# Mutating a minibinder against a small secreted protein

The target is a small secreted protein from leotiomyceta.

Target sequence: MRFSITSAVAVLAGLTTSASAFVMTTYSDIHCKDTVQDVNVWDSTCATWPKGFKSFKITTWGGTHQRAYFFAPGNCGNLFTAIGKGYVDSTTHDFELGGCYNFDNTAINAVASYSA

Starting binder: QSNEELLEQMIQFVRAIPSKAKNLKKRLISYFKSLGKAISKEGKKLFLKSLKKAAKAREKLAKKVEKEAAEDPDVDPDLVVDVKIVFKMFLKNQ

The predicted pose of the binder on its target:
């Protein structure tokens, strides 16, 4: 009876917030009509697609200041070459949840994100 | 990623900063080139020992640069963030 309930709740809440990913739905067209898949993009990872996708919607935010980079080539080796970038969190408003985004007709073949 | 690749990425982002932010650009480019020269020198991992010893001075300099960038309306804050992310990768690489 020496542990408070508040302390136990704080630990569990901390564990649930340590999973660092954002989630997007990818589409083969530029208008978010032809669904390809839902994908988790984990912190400090590079996700790649051989065929790529042409549009996406963010469906679940990443952590505060999670920053995504979108690449036309199928690798994340040089962040300067990203064709798009921005915060994928609920506080900066670089993206809107459920909004459809594209880079005109350029396919996206890799995505990475990092905690800024 | 190699140290050389990470340093080059940071320089690429800094060079994209508008020319109006000339003093900030010069400071950052000079800093990253000096790191590159220290890494490319032959011999020993003496650079790592020196880098650890200067950690507080580097942190103080980095905070000053971030403050100057945040106060300068001509500096795109997104480019500064991109540099910070690549610099974090560089530090983790050491």
């Amino acid at each position: 009876m020496r542990f408070s309930i508040t302390s136990a709740v704080a630990v569990l809440a901390g564990l649930t917030t340590s999973a660092s990913a954002f989630v997007m739905t990818t589409y083969s067209d530029i208008h978010c009509k032809d669904t390809v898949q839902d994908v988790n993009v984990w912190d400090s990872t590079c996700a790649t697609w051989p065929k790529g996708f042409k549009s996406f919607k963010i469906t679940t935010w990443g952590g505060t200041h999670q920053r995504a980079y979108f690449f036309a080539p199928g690798n994340c080796g040089n962040l300067f070459t990203a064709i798009g970038k921005g915060y994928v969190d609920s506080t900066t408003h670089d993206f809107e949840l459920g909004g459809c985004y594209n880079f005109d007709n350029t396919a996206i073949n890799a995505v990475a994100s990092y905690s800024a | 990623q190699s140290n050389e690749e990470l340093l080059e990425q940071m320089i690429q982002f800094v060079r994209a900063i508008p020319s109006k932010a000339k003093n900030l650009k010069k400071r950052l480019i000079s800093y990253f080139k000096s790191l590159g020269k220290a890494i490319s020198k032959e011999g020993k991992k003496l650079f790592l020992k020196s880098l650890k010893k200067a950690a507080k001075a580097r942190e103080k300099l980095a905070k000053k640069v971030e403050k100057e960038a945040a106060e300068d309306p001509d500096v795109d804050p997104d480019l500064v963030v991109d540099v910070k992310i690549v610099f974090k990768m560089f530090l983790k690489n050491q």

Every structure and every effect on binding described here comes from computational prediction, not from measurement.

## The binder's first and fourth helices

The first trial, Q12W/V81N, is computed to be strongly unfavorable against the starting binder, which remains the working design. Binder Q12, in helix 1, hydrogen-bonds to target N78 and lies against target F80, while binder V81, in helix 4, rests on target R67. The variant has no reliable placement on the target. Tryptophan may not reproduce the amide's hydrogen bond, and asparagine may sit poorly on the arginine's aliphatic stem.

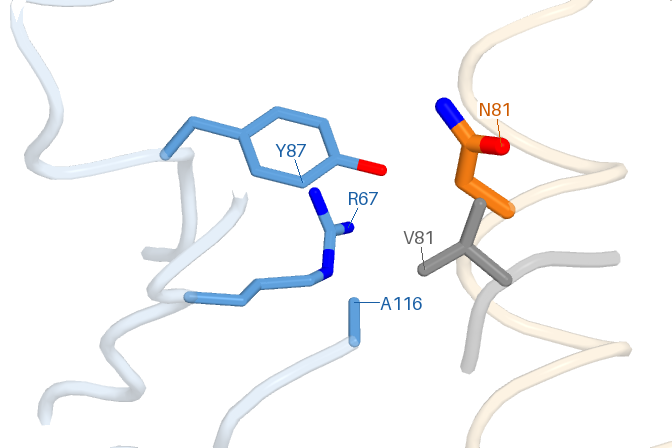
V81N overlaid on the earlier pose near target R67, Y87 and A116, with the old side chain gray, the new one orange and target residues blue. Dashes in these pictures mark polar contacts in a single prediction; the discussion ignores those that don't recur across predictions.

Q12K/F13I is also computed to be very unfavorable, and its binding mode is uncertain. Binder F13 normally covers target L79 and F80, a hydrophobic pair well suited to an aromatic ring. Isoleucine probably covers less of that patch, and lysine puts a charge where a neutral amide met target N78. Either could be responsible.

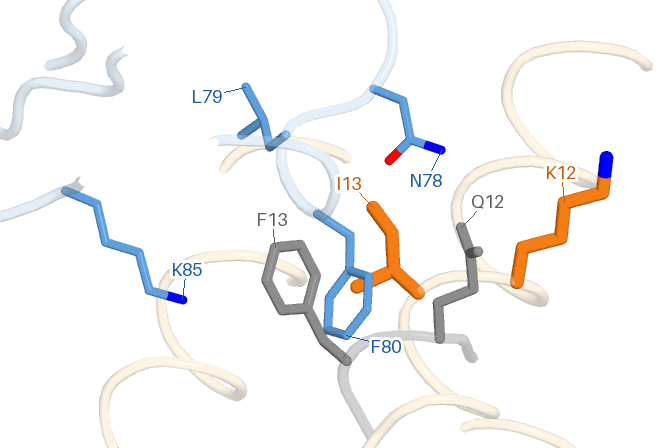
Q12K and F13I beside target N78, L79, F80 and K85.

For Q9L/F13W, the computed effect is heavily unfavorable. Binder Q9 hydrogen-bonds to the backbone of target G77 and L79 and leans on N78 between them. A leucine side chain cannot make those bonds, and tryptophan, though aromatic, may be too large for the phenylalanine's place. No dependable complex emerges to show which matters more.

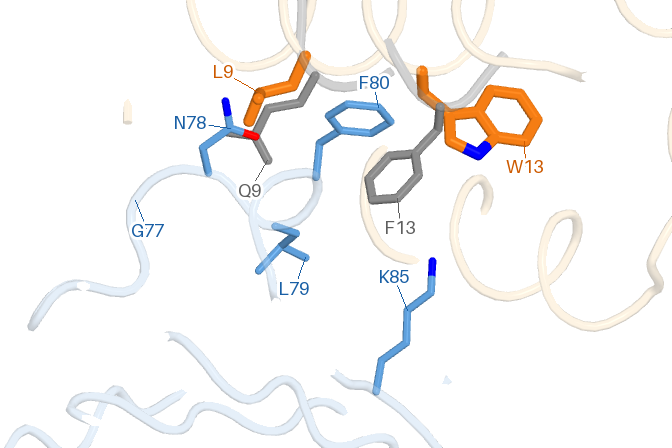
Q9L and F13W overlaid on the earlier pose, with target G77, N78, L79 and F80.

F13V/D82R changes both helices and is computed to be far less favorable, with no convincing pose. Binder D82 forms salt bridges with target R67 and K85, and both hydrogen-bonds to and packs against target Y69. An arginine there would face two positive side chains, so repulsion is plausible, while valine at 13 would leave less surface for the target's hydrophobic pair.

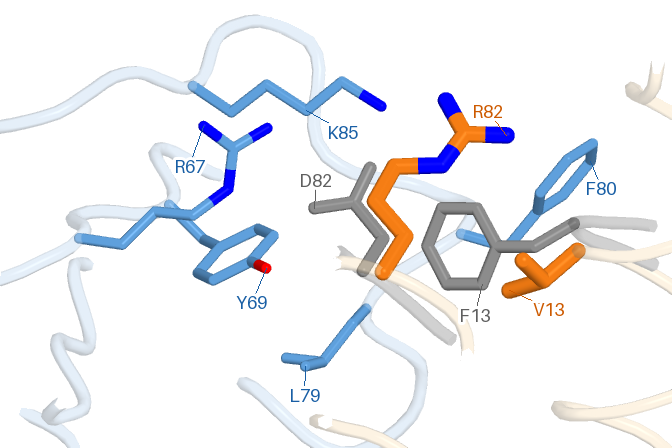
F13V and D82R overlaid on the earlier pose, with target R67, Y69, L79, F80 and K85.

Next comes Q9N/F13D/D78S, computed to be sharply unfavorable. Without a trustworthy pose, the old contacts are the only guide. Asparagine keeps the amide of binder Q9 but may fall short of the target backbone, and aspartate at 13 brings a charge to a nonpolar patch. Serine at 78 removes a carboxylate that lies against target R67 and forms a salt bridge with it.

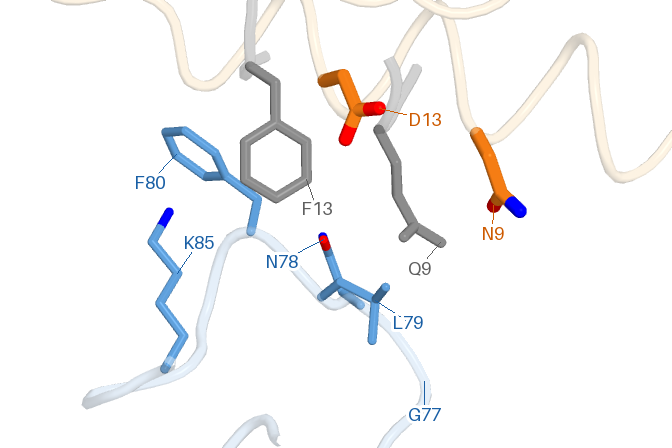
Q9N and F13D overlaid on the earlier pose, near target G77, N78, L79 and F80.

Q12W/I85V/K88L is computed to be unfavorable by a wide margin and cannot be placed with confidence. Binder I85 nestles among target R67, Y69, Y114 and A116, where the smaller valine could leave a gap. Binder K88 hydrogen-bonds to the backbone of target S115, which a leucine side chain cannot do. Q12W has now appeared in two poor variants, though never alone.

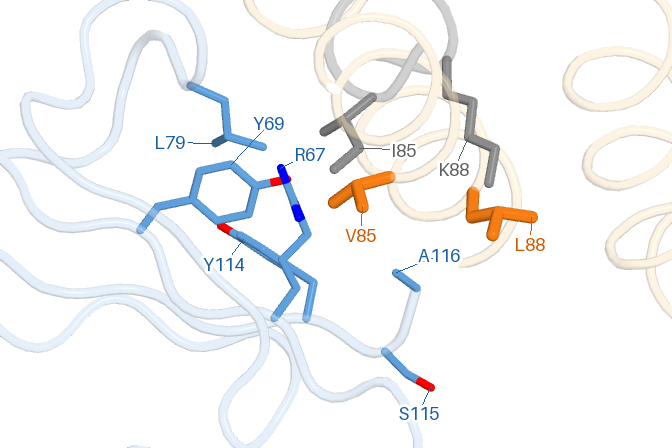
I85V and K88L among target R67, Y69, Y114, S115 and A116.

## The target's Y114 and the binder's outlying positions

K33E/G36K/M89R is computed to be favorable and becomes the working design. Binder M89 lies against target Y114, and arginine keeps that contact, its long chain and flat guanidinium group being reasonable partners for a tyrosine ring. Binder positions 33 and 36, in helix 2, have no lasting target contact before or after. The binder shifts, and its V86 loses touch with target L79. The contacts do not explain the gain, and no single mutation can take the credit.

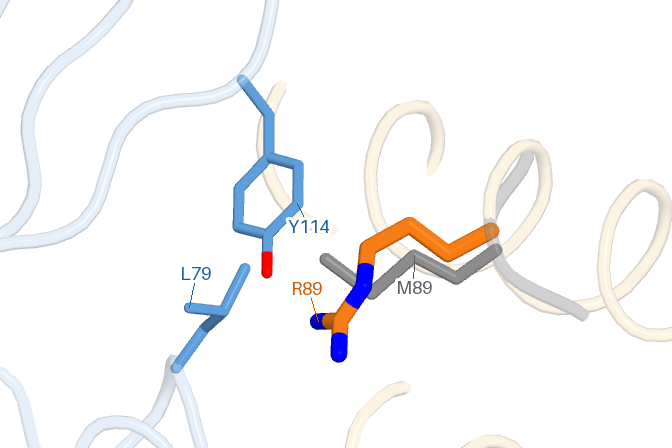
M89R next to target L79 and Y114.

Adding E5S/K37E is computed to be strongly unfavorable, so the pair is dropped. Neither position steadily touches the target in either form, yet the pose moves. Binder I17 and P18 reach target F80, and binder D78 gains a backbone hydrogen bond with target R67. Meanwhile binder Q1 and Q9 lose their hydrogen bonds to the backbone of target G77, and Q9 comes off target N78. Loosening the hold on that loop may outweigh the new contacts.

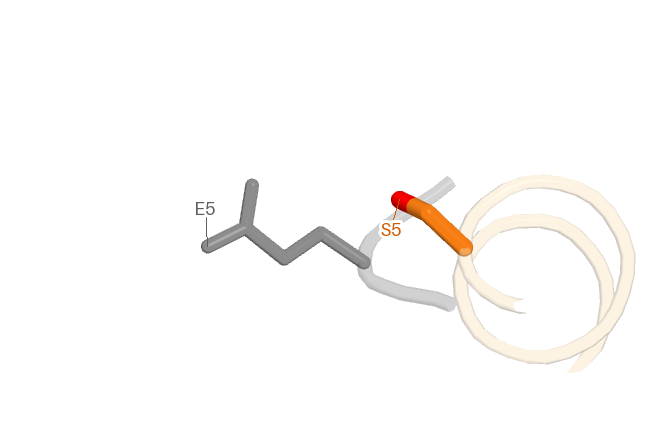
E5S with the old binder overlaid on the new pose and no target residue close enough to draw.

With L24D/A57V the computed change is favorable, and both mutations are carried forward. Binder positions 24, in helix 2, and 57, in helix 3, make no persistent target contact with either the old or the new side chains. The pose shifts again, so an indirect effect through the packing of the binder's helices is possible, but no contact accounts for it.

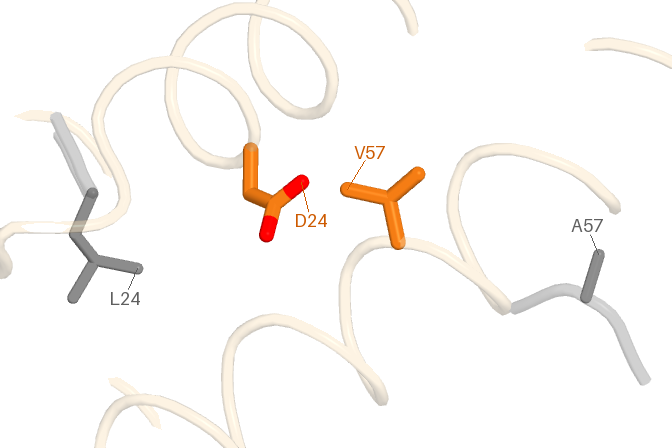
L24D and A57V with the old binder overlaid on the new pose and no target residue in range.

## Around target R67 and G77

D82Q/I85M is computed to be much less favorable than the working design, and no reliable complex is predicted. Glutamine might still hydrogen-bond to target Y69, but it lacks the charge that pairs binder D82 with target R67 and K85. Methionine stays hydrophobic, yet its flexible chain may fit between target Y69 and Y114 less snugly than branched isoleucine.

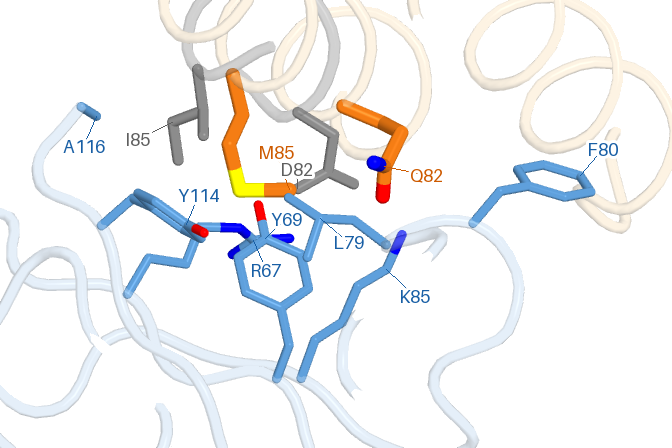
D82Q and I85M overlaid on the earlier pose, with target R67, Y69, K85, Y114 and A116.

The computed outcome of Q9R/A16I/D78L is likewise very unfavorable, with the pose unresolved. In the working design binder A16 touches target F80, where isoleucine could crowd the ring. Arginine may be too long for the backbone hydrogen bonds made by binder Q9, and leucine at 78 gives up a salt bridge to target R67.

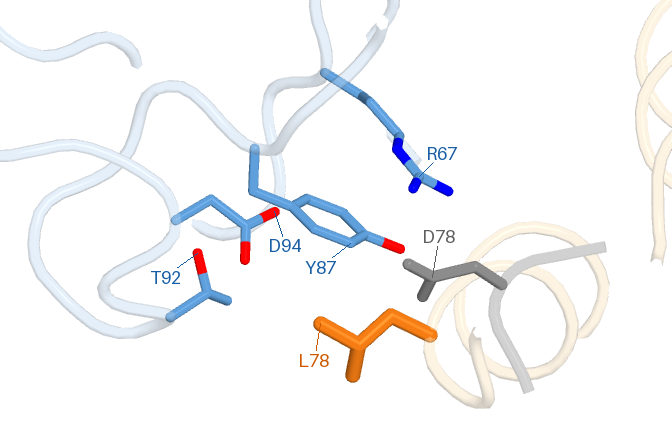
D78L near target R67, Y87, T92 and D94.

E5S/E59A is computed to be favorable and joins the working design. Binder E5 had no stable target contact, and the serine only grazes target G77. Binder position 59, in helix 3, stays out of steady contact. Removing two negative charges might help, but so light a touch explains little. Since E5S is tolerated here, suspicion for the earlier E5S/K37E result leans toward K37E, although the background has changed too.

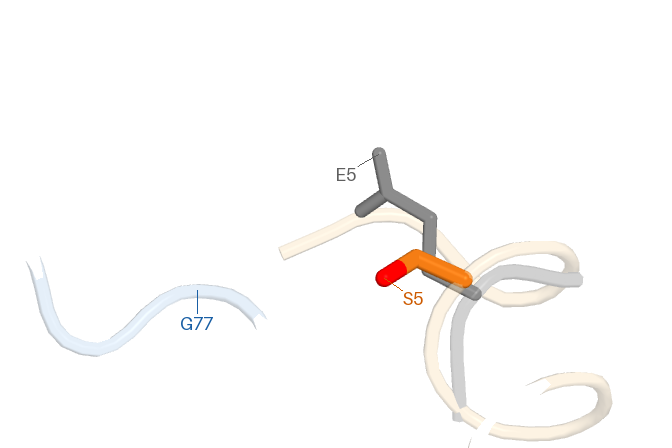
E5S beside target G77.

## The margins of the interface

P18K/K41E is computed to be severely unfavorable, leaving the binder without a well-defined position. Neither binder P18, in the loop after helix 1, nor K41, in helix 2, has a steady target contact to lose. Proline restricts the backbone and may help set that turn, but the contacts themselves offer no explanation.

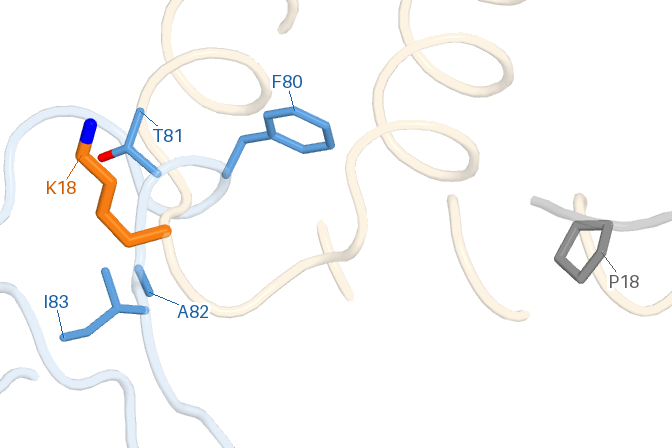
P18K overlaid on the earlier pose, near target F80, T81, A82 and I83.

Three charge reversals, K37E/K41E/E66K, are computed to be highly unfavorable. These binder positions in helices 2 and 3 do not consistently touch the target, and the variant gives no credible pose. Altered electrostatics within the binder could be involved. K37E and K41E have each appeared in a poor variant already, though neither has been isolated.

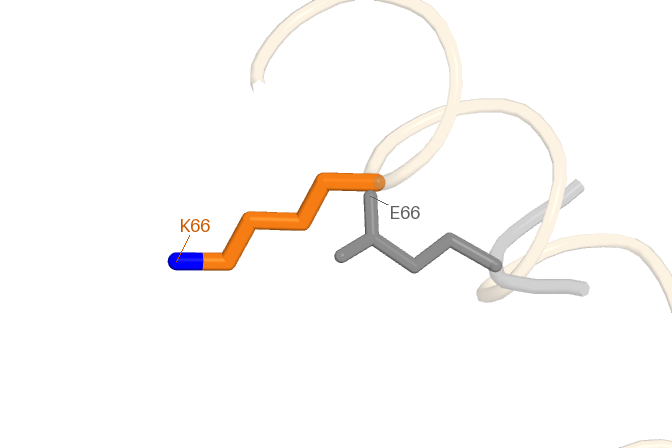
E66K overlaid on the earlier pose, with no target residue near enough to show.

K37E/V83L also has a large unfavorable computed effect. Neither site holds a target contact before or after, even though 83 lies in helix 4. The binder shifts so that its D78 gains a backbone hydrogen bond with target R67 and its V81 settles against the same arginine, gains that do not explain the loss. All three variants containing K37E fare badly with different partners, which suggests that this reversal is costly.

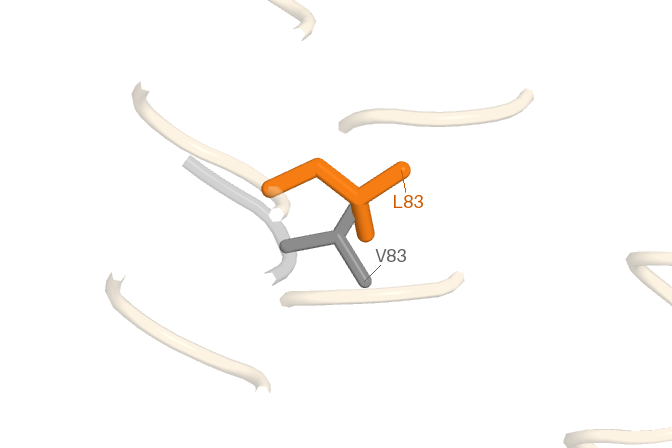
V83L with the old binder overlaid on the new pose and no target residue nearby to draw.

## The target's L79–F80 patch and C-terminal end

F13G/K88Y is computed to be strongly unfavorable. Where binder F13 covered target L79 and F80, glycine only brushes F80. Tyrosine at 88 trades the lysine's hydrogen bond to target S115 for packing against target A13 and L15. In the shifted pose, binder Q9 and the binder's own L79 meet target F80 as binder Q12 leaves it, and binder V81 replaces D78 in packing against target R67. These contacts apparently cannot make up for those lost.

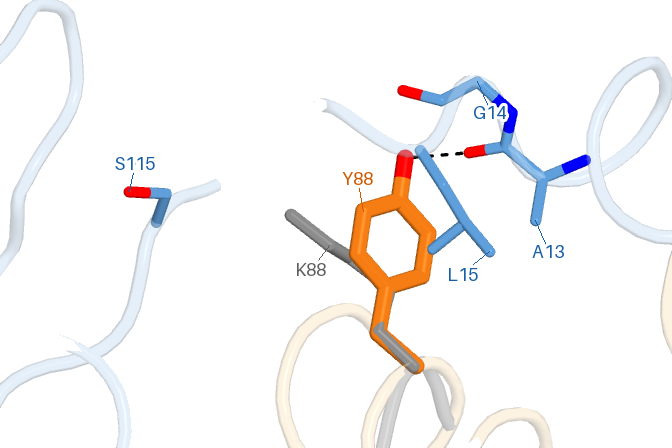
K88Y with the old binder overlaid on the new pose, near target A13, G14, L15 and S115.

For Q9H/I85F, the computed result is far less favorable than the working design, and the docking is uncertain. Histidine can hydrogen-bond, but its ring may not reach the backbone of target G77 and L79 as glutamine does. Phenylalanine may overfill the site of binder I85 between target R67, Y69, Y114 and A116.

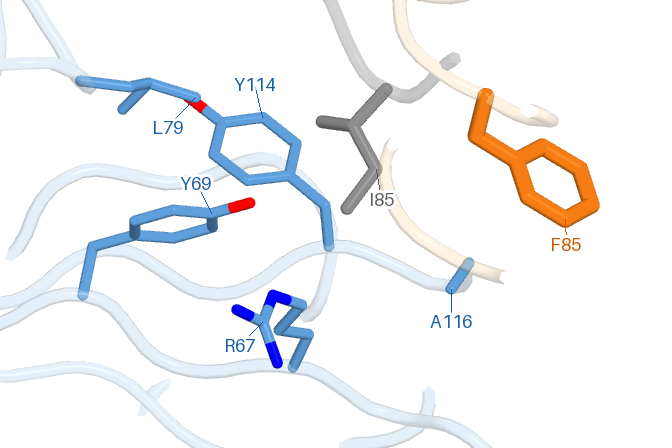
I85F overlaid on the earlier pose, among target R67, Y69, L79, Y114 and A116.

Q1H/Q12K is computed to be very unfavorable, again with no secure pose. Binder Q1 rests on target G77 and hydrogen-bonds to its backbone, while binder Q12 spans target N78 and F80. Both mutations remove a neutral amide from this stretch, and neither histidine nor lysine is likely to match its hydrogen-bonding geometry.

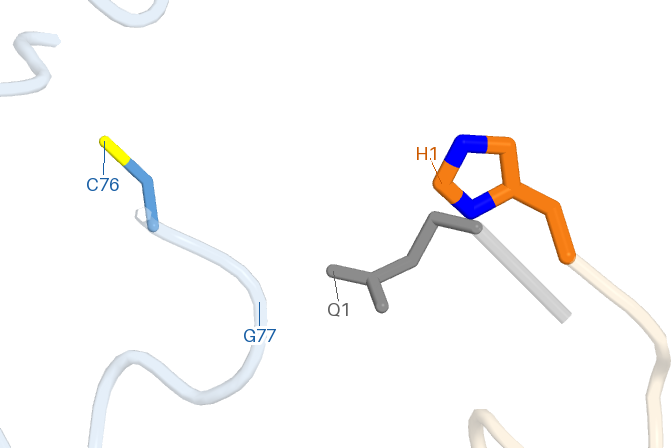
Q1H overlaid on the earlier pose, beside target C76 and G77.

F13H/R89P is computed to be heavily unfavorable and yields no reliable arrangement. Histidine keeps a ring at binder position 13, but a smaller, more polar one that probably suits target L79 and F80 less well. Proline would shorten the reach of binder position 89 toward target Y114 and could disrupt helix 4.

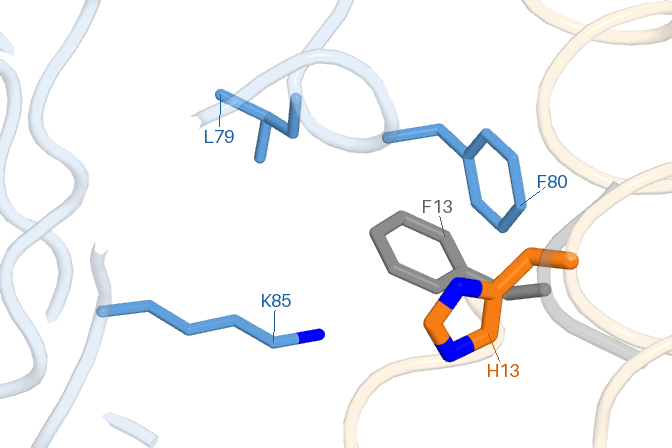
F13H overlaid on the earlier pose, with target L79, F80 and K85.

## The interface as a whole

The best design is the one reached with E5S/E59A, carrying E5S/L24D/K33E/G36K/A57V/E59A/M89R in all. It is computed to be far more favorable than the start, and its interface is predicted with confidence.

Final sequence: QSNESLLEQMIQFVRAIPSKAKNDKKRLISYFESLKKAISKEGKKLFLKSLKKAAKVRAKLAKKVEKEAAEDPDVDPDLVVDVKIVFKRFLKNQ

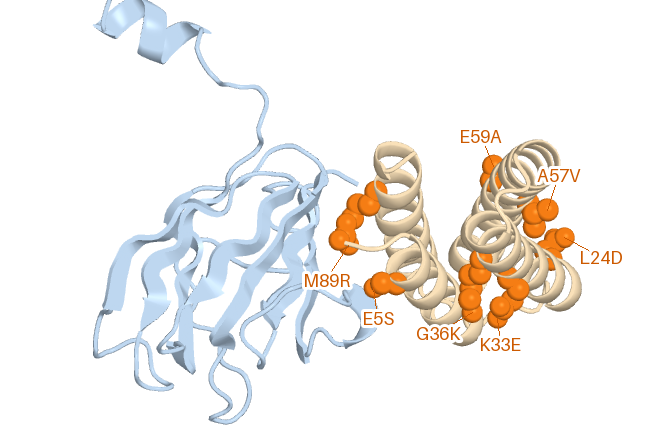
The final complex, with the target pale blue, the binder pale orange and side chains that differ from the start as orange spheres.

The predictions favor a binder that holds two parts of this target. Along target G77 to F80, they favor neutral amides at binder positions 1, 9 and 12 for hydrogen bonds to the loop, and phenylalanine at 13 over the hydrophobic pair. Smaller, larger and more polar replacements for F13 all fare badly, though always alongside other mutations.

On the target's strands, they favor carboxylates at binder 78 and 82 facing target R67, with D82 also engaging target K85 and Y69. Binder D78 keeps its salt bridge despite the like charge of target D94 nearby. Isoleucine appears to fit binder position 85 better than valine, methionine or phenylalanine, again judging from combined mutations. Binder V86 is back against target L79, binder K88 donates a hydrogen bond to the backbone of target S115, and a long side chain at binder 89, here arginine, lies on target Y114.

The predictions argue against removing those amides or acids, resizing the central hydrophobic residues, or reversing the charge of binder K37 and possibly K41. The computed gains come from sets of mutations that largely preserve this interface and mostly lie outside it, although outlying changes can also be very costly.